The target is peptide methionine sulfoxide reductase MsrB: MILQERKNKLSPQSYHITQEAGTEPPFTGPHLNEKRDGAFACVVCGQELFSSRAKYDSGSGWPSFYEPVIQDAVNVHEDMSHGMVRTEVICASCEAHLGHVFPDGPKPSGLRFCINGHALEFIPEE

The starting nanobody, numbered sequentially rather than by an antibody scheme: EVQLVESGGGLVKPGGSLRLSCAASGFGNGPIRSFWFRQAPGKEREFVSAIGYYGSTHYADSVKGRFTISRDNAKNSLYLQMNSLRAEDTAVYYCVTIAFLRGGLRAYWGQGTLVTVSS

The two are predicted to dock like this:
């Protein structure tokens, strides 16, 4: 399936978040309570981004991960929106907006990848 | 080895000023994005200020207009000028950096410097 066809099939929420750099309200998105072993892929292009093994409960209201599956799965950029210095996280393959990364995460990385649930598709391990 | 070393904390009366410094070493040529966080007794760590890669600055509402973050890239140093200090500013202040280094992107925290604002 080509990328444009995948974009055309996005829900309005997923389109707003990934294509318009939106943020879902806290505690409202999918995957927040997902505990099964598996992978979290970009909802737009299908690239694997995060593993369940790196997912943790941050209490923030968004799915949280301490590292991507590989460092090149995501890119990071300075985000100056809302009067804050934040580090935007995008899919390295299709540039979909995913969320932000913060320095208050757990070891080993010390990072909290704070990712919109509507930017992710969960693929359970079987 | 990466190190962040804060200095300049101390005891100051309300309305007073302090300047915090953070000496950074071991980061090489990786990106540097820098922050000040603080933790008051019995509270969670909270964001105070940040300075972006291109030098833009941001502040928590509670410190806006009183605190100024700055950076000297030649000295690998981060600063926080704190004016009009209040009792609620009493906390351990941490220098924090997100950087890409061997082993990938990571957050680095200093050991902190204590600021006490008291009569």
């Amino acid at each position: 399936m080509i990328l444009q066809e995948r974009k055309n099939k996005l829900s309005p929420q997923s389109y707003h978040i990934t294509q318009e750099a939106g943020t879902e309200p806290p505690f409202t998105g999918p995957h927040l309570n997902e505990k099964r072993d598996g992978a979290f892929a970009c909802v737009v292009c299908g690239q694997e981004l995060f593993s369940s093994r790196a997912k943790y409960d941050s209490g923030s209201g968004w799915p949280s991960f301490y590292e991507p599956v590989i460092q090149d799965a995501v890119n990071v950029h300075e985000d100056m929106s809302h009067g804050m210095v934040r580090t935007e996280v995008i899919c390295a393959s299709c540039e979909a907006h995913l969320g932000h990364v913060f320095p208050d995460g757990p070891k080993p990385s010390g990072l909290r990848f704070c990712i919109n649930g509507h930017a992710l598709e969960f693929i359970p391990e079987e | 080895e990466v190190q962040l070393v804060e200095s300049g904390g101390g005891l100051v009366k309300p309305g007073g000023s302090l300047r915090l410094s953070c000496a950074a070493s071991g980061f090489g040529n990786g990106p540097i994005r820098s922050f000040w966080f603080r933790q008051a007794p019995g509270k969670e760590r909270e964001f105070v200020s940040a300075i972006g890669y291109y030098g833009s600055t941001h502040y928590a509402d509670s410190v806006k207009g009183r605190f100024t973050i700055s950076r000297d890239n030649a000295k690998n140093s981060l600063y926080l000028q704190m004016n009009s200090l209040r009792a609620e500013d009493t906390a351990v202040y941490y220098c924090v950096t997100i950087a890409f280094l061997r082993g990938g992107l990571r957050a680095y925290w200093g050991q902190g410097t204590l600021v006490t604002v008291s009569s």

Every structure here is predicted, and every binding outcome is computed from those models rather than measured.

Problem: What happens when the binder's CDR3 changes Ala107 to Tyr?

Solution: Predicted binding is weaker, so the starting sequence remains the working design. Ala107 sits against target Pro103 and Gly110, with a backbone-to-backbone hydrogen bond to Ser109. The tyrosine variant cannot be placed reliably, suggesting too little room for a ring.

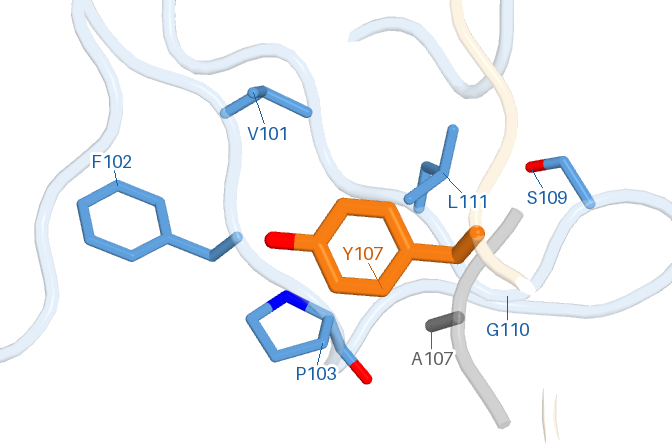
Ala107 to Tyr near target Pro103, Ser109 and Gly110, with the old side chain gray, the new one orange and target residues blue. Here and below, any dashes link polar atoms that lie close in one sampled model; a bond that most other predictions lack is treated as absent in the text.

Problem: How do Tyr54 to Ser in CDR2 and Gly104 to Ile in CDR3 fare together?

Solution: The modelled interface improves, and both replacements are kept. Tyr54 only grazes target Glu78, whereas serine hydrogen-bonds to it. Position 104 stays marginal to target Gln71, and binder Ala50 loses contact with target Val85. The new bond is a plausible cause, but neither replacement is tested alone.

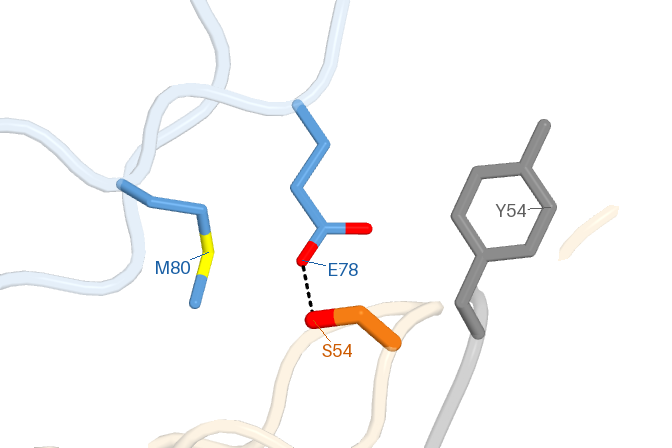
Tyr54 to Ser beside target Glu78 and Met80.

Problem: Does Gly103 to Arg in CDR3 make a difference?

Solution: It is predicted to be neutral and is not adopted. Either residue merely brushes target Gln71, so the added charge apparently finds no partner.

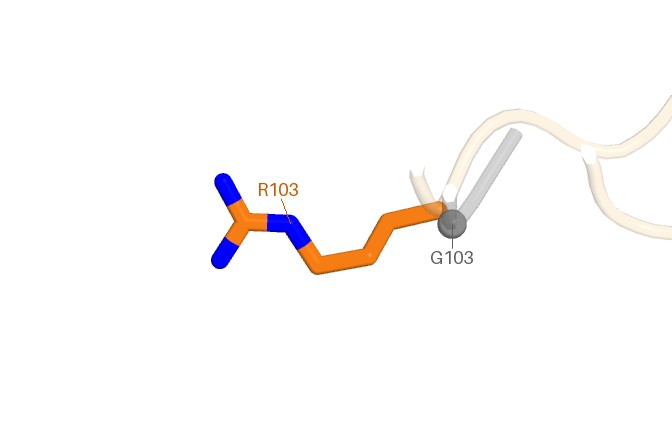
Gly103 to Arg, with no target residue near enough to draw.

Problem: What does His58 to Ser do in CDR2?

Solution: Predicted affinity rises, and Ser58 joins the working design. Histidine rests on target Met84 and Val85, serine only on Val85, and binder Arg33 loses its hydrogen bond to target Thr87. These losses do not explain the gain, though a smaller residue may fit more easily.

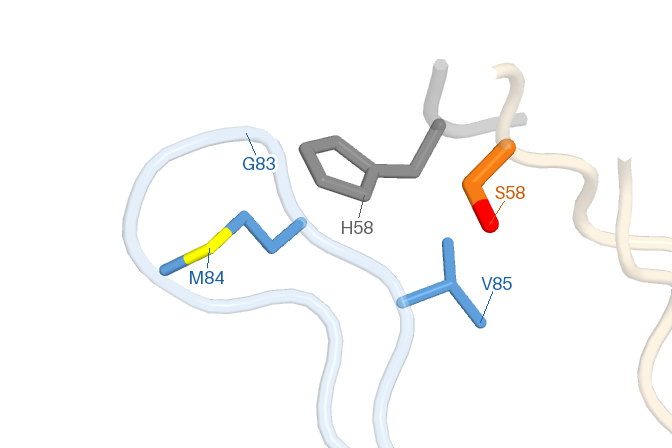
His58 to Ser with target Gly83, Met84 and Val85.

Problem: How does CDR3 respond to Ala107 to Lys?

Solution: The replacement is computed to be strongly unfavorable, so alanine stays. Its backbone bond to target Ser109 and its fit against Pro103, Gly110 and Leu111 give way to an uncertain binding arrangement. A long, charged side chain probably suits this tight, largely nonpolar spot poorly.

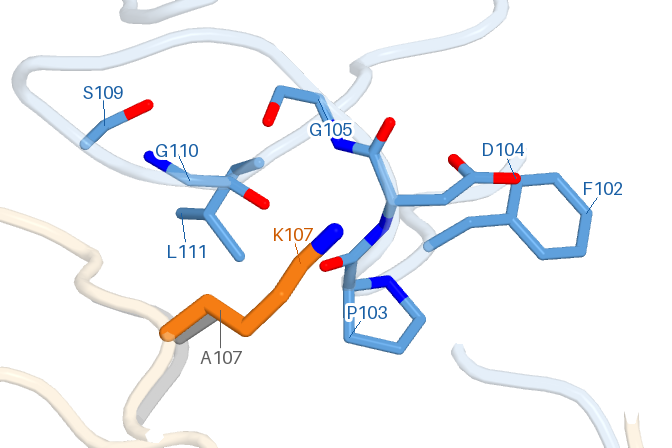
Ala107 to Lys, overlaid on the earlier design's pose, near target Pro103, Ser109, Gly110 and Leu111.

Problem: What comes of pairing Gly52 to Tyr with Tyr53 to Arg in CDR2?

Solution: Predicted binding is much weaker, and the pair is dropped. Both original residues skim target Glu78. Tyr52 presses against target Glu78, Val85 and Arg86 and hydrogen-bonds to the backbones of Asp79 and Arg86, while Arg53 finds no lasting contact. Binder Ser54 loses its backbone bond to Glu78, hinting that the loop is displaced.

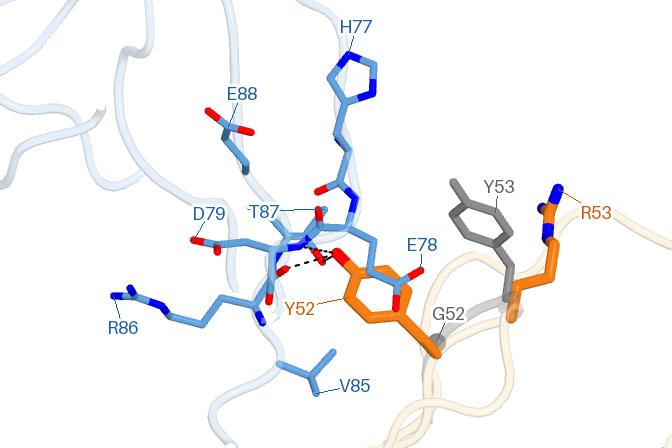
Gly52 to Tyr and Tyr53 to Arg among target Glu78, Asp79, Val85 and Arg86.

Problem: Where does Ser58 to Trp in CDR2 lead?

Solution: The modelled interface deteriorates sharply, and serine is retained. Tryptophan extends the contact from target Val85 to Gly83 and Met84, but its bulk may keep the surrounding binder surface from settling.

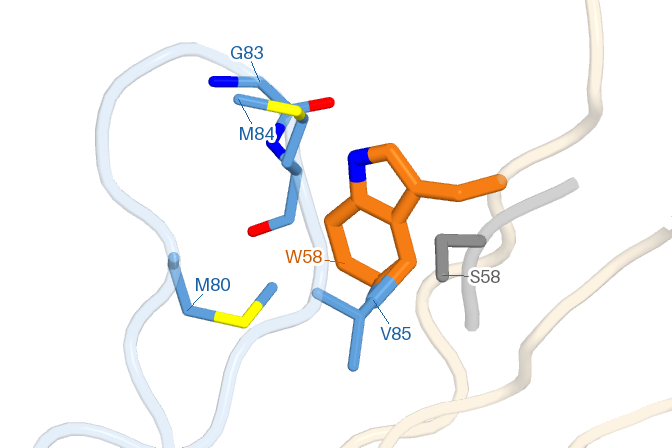
Ser58 to Trp near target Met80, Gly83, Met84 and Val85.

Problem: What does Gly52 to Tyr do on its own?

Solution: Predicted affinity falls, so glycine stays. Tyrosine again reaches target Glu78, Val85 and Arg86, now bonding to Val85's backbone. Binder Arg33 loses its own bond to that backbone and its packing against Val85 and Arg86, as though the ring crowds it out. The milder loss suggests that Tyr53 to Arg adds a cost in the paired trial.

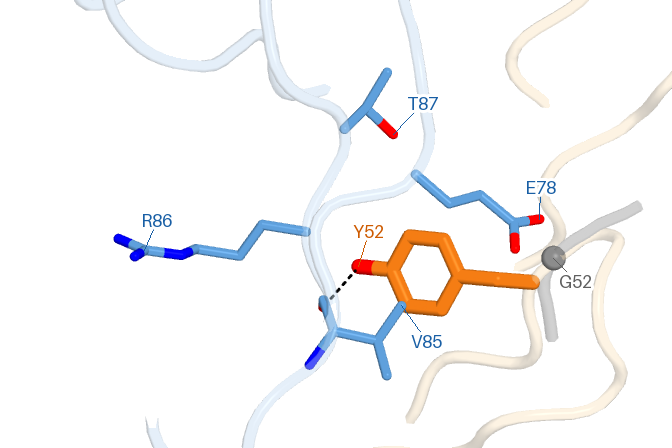
Gly52 to Tyr with target Glu78, Val85, Arg86 and Thr87.

Problem: And Gly52 to His?

Solution: This is predicted to be deleterious and is set aside. Histidine meets target Glu78 and Val85 and hydrogen-bonds to the former. However, binder Arg33 loses its bond to Val85, and binder Ser54 its backbone bond to Glu78. Both rings tried here seem to gain contacts at their neighbors' expense.

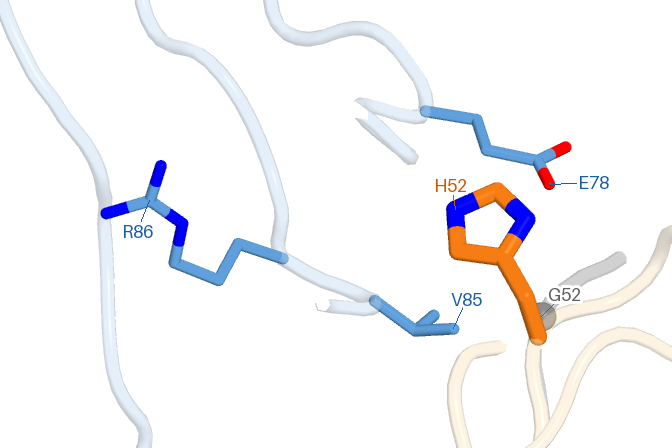
Gly52 to His beside target Glu78, Val85 and Arg86.

Problem: What is the effect of Ala107 to Val in CDR3?

Solution: Predicted affinity falls steeply, and the working design stands. Alanine nestles against target Pro103, Gly110 and Leu111, but the valine variant has no dependable placement. Valine is nonpolar and only modestly larger, which points to space as the constraint.

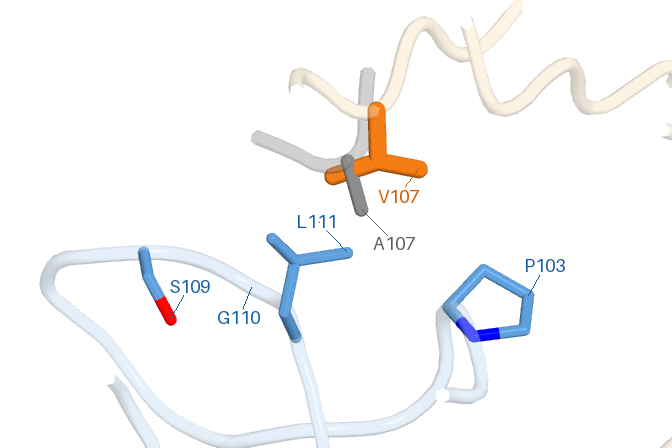
Ala107 to Val with target Pro103, Ser109, Gly110 and Leu111.

Problem: How does Leu105 to Thr, also in CDR3, turn out?

Solution: It is computed to be highly unfavorable, so leucine remains. Leu105 leans on target Leu111 while its backbone hydrogen-bonds to Gln71. With threonine the binder's position is uncertain, perhaps because a shorter, more polar side chain cannot sustain that hydrophobic contact.

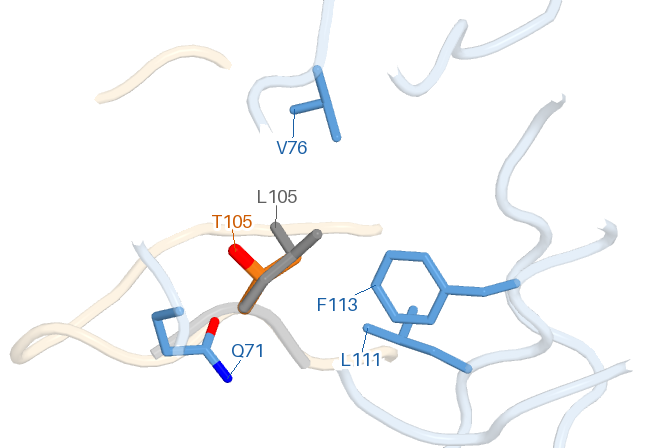
Leu105 to Thr amid target Gln71, Val76, Leu111 and Phe113.

Problem: What follows from reversing a CDR1 charge with Arg33 to Glu?

Solution: Predicted binding is much stronger, and Glu33 enters the working design. Glutamate keeps arginine's packing against target Val85 and Arg86, trading the bond to Val85's backbone for bonds to Thr87's backbone and side chain. A hydrogen-bond acceptor appears to suit Thr87, and negative charge is probably more welcome beside Arg86. Binder Ser58 also gains contact with target Met84 and a bond to Val85's backbone, while binder Ile98 reaches target Val101.

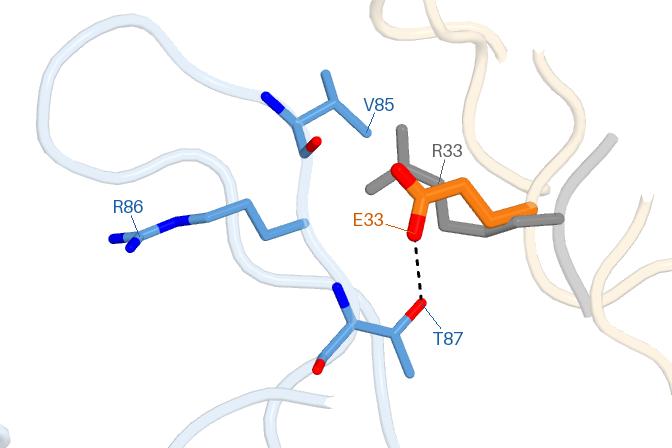
Arg33 to Glu next to target Val85, Arg86 and Thr87.

Problem: With Glu33 in place, how does Ala107 to Tyr fare?

Solution: The modelled interface deteriorates greatly, and alanine is kept. Its close fit around target Ser109 and Gly110 is again replaced by an unreliable placement. The gain in CDR1 apparently does nothing to make room here.

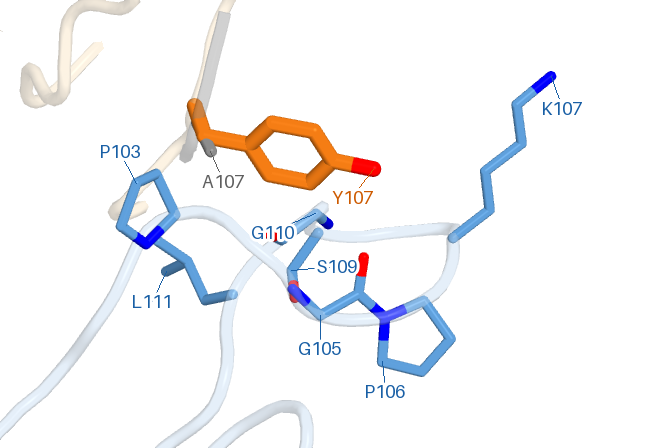
Ala107 to Tyr, overlaid on the earlier design's pose, near target Pro103, Ser109, Gly110 and Leu111.

Problem: What about Ser58 to Phe in CDR2?

Solution: It is predicted to be severely deleterious and is discarded. The ring covers target Gly83 as well as Met84 and Val85, but serine's bond to Val85's backbone disappears, and binder Phe100 leaves target Gln71. Serine outperforms histidine, tryptophan and phenylalanine here, suggesting a preference for something small and polar.

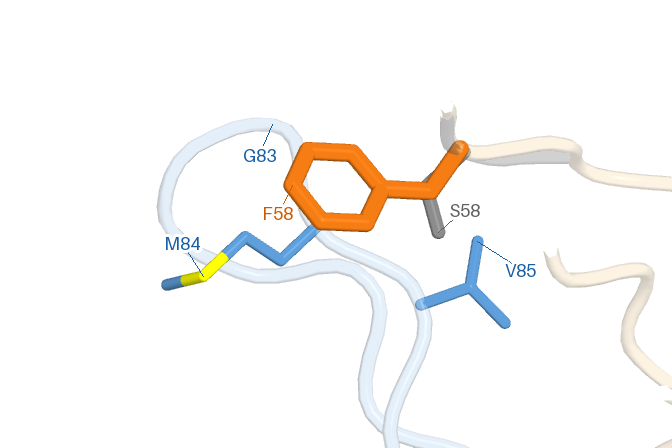
Ser58 to Phe alongside target Gly83, Met84 and Val85.

Problem: How does CDR1 take Phe35 to Val?

Solution: Predicted binding is essentially unchanged, and Phe35 stays. Valine gives up the ring's contact with target Pro103, and binder Phe100 slips off target Gln71. New contacts may compensate: binder Ala50 meets target Val85, and binder Ile104 meets Gln71.

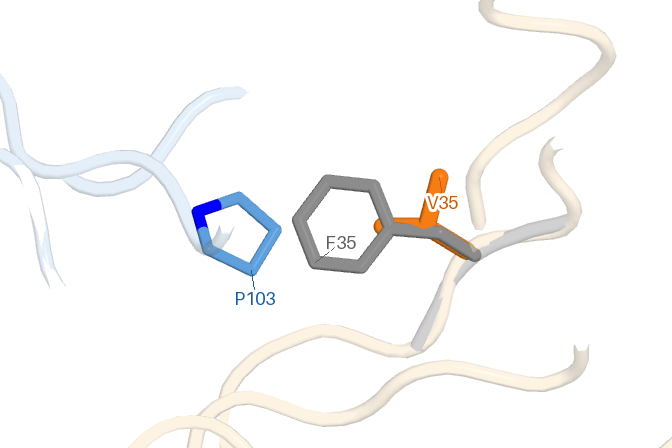
Phe35 to Val beside target Pro103.

Problem: What does Phe100 to Arg bring to CDR3?

Solution: Predicted affinity rises, and the replacement is kept. Phenylalanine lies against target Gln71 and Val76, which arginine scarcely reaches, so direct contacts do not explain the gain. The loop may settle differently: binder Ile104 now rests on Gln71 and binder Leu105 on target Phe113, although binder Ala107 loses contact with target Leu111.

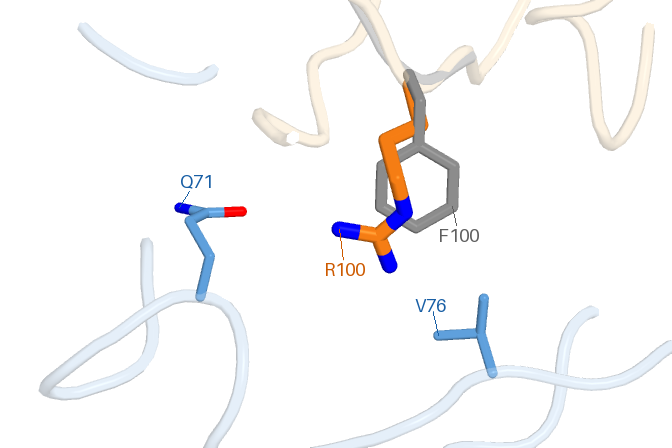
Phe100 to Arg near target Gln71 and Val76.

The best design overall combines Arg33 to Glu, Tyr54 to Ser, His58 to Ser, Phe100 to Arg and Gly104 to Ile. Its interface is confidently modelled, and its predicted binding is much stronger than the starting nanobody's.

Its sequence is: EVQLVESGGGLVKPGGSLRLSCAASGFGNGPIESFWFRQAPGKEREFVSAIGYSGSTSYADSVKGRFTISRDNAKNSLYLQMNSLRAEDTAVYYCVTIARLRGILRAYWGQGTLVTVSS

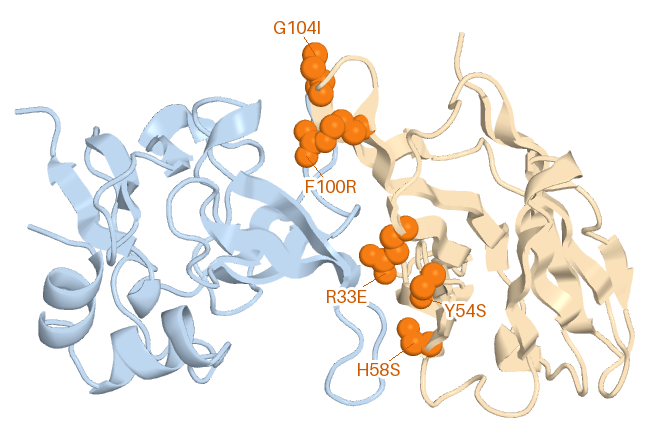
The whole final complex, with the target pale blue, the binder pale orange and side chains that differ from the start as orange spheres.

The predictions favor nonpolar packing around target Pro103 and Leu111. Binder Phe35, Phe37, Val96, Ile98 and Ala107 surround the proline, and binder Trp109 hydrogen-bonds to its backbone. Among the residues tried, position 107 needs tiny alanine and position 105 prefers hydrophobic leucine, whereas position 35 tolerates valine. At the fringe, position 100 does better with arginine than phenylalanine.

Along the target stretch from Glu78 to Thr87, the models favor hydrogen bonds and little bulk: binder Glu33 bonding to Thr87, Ser58 to Val85's backbone, and Ser54 and the Tyr53 backbone to Glu78, with glycine left at 52. They argue against enlarging position 107, putting threonine at 105, placing arginine at 33 beside target Arg86, or adding rings at 52 and 58, even when those rings touch more of the target.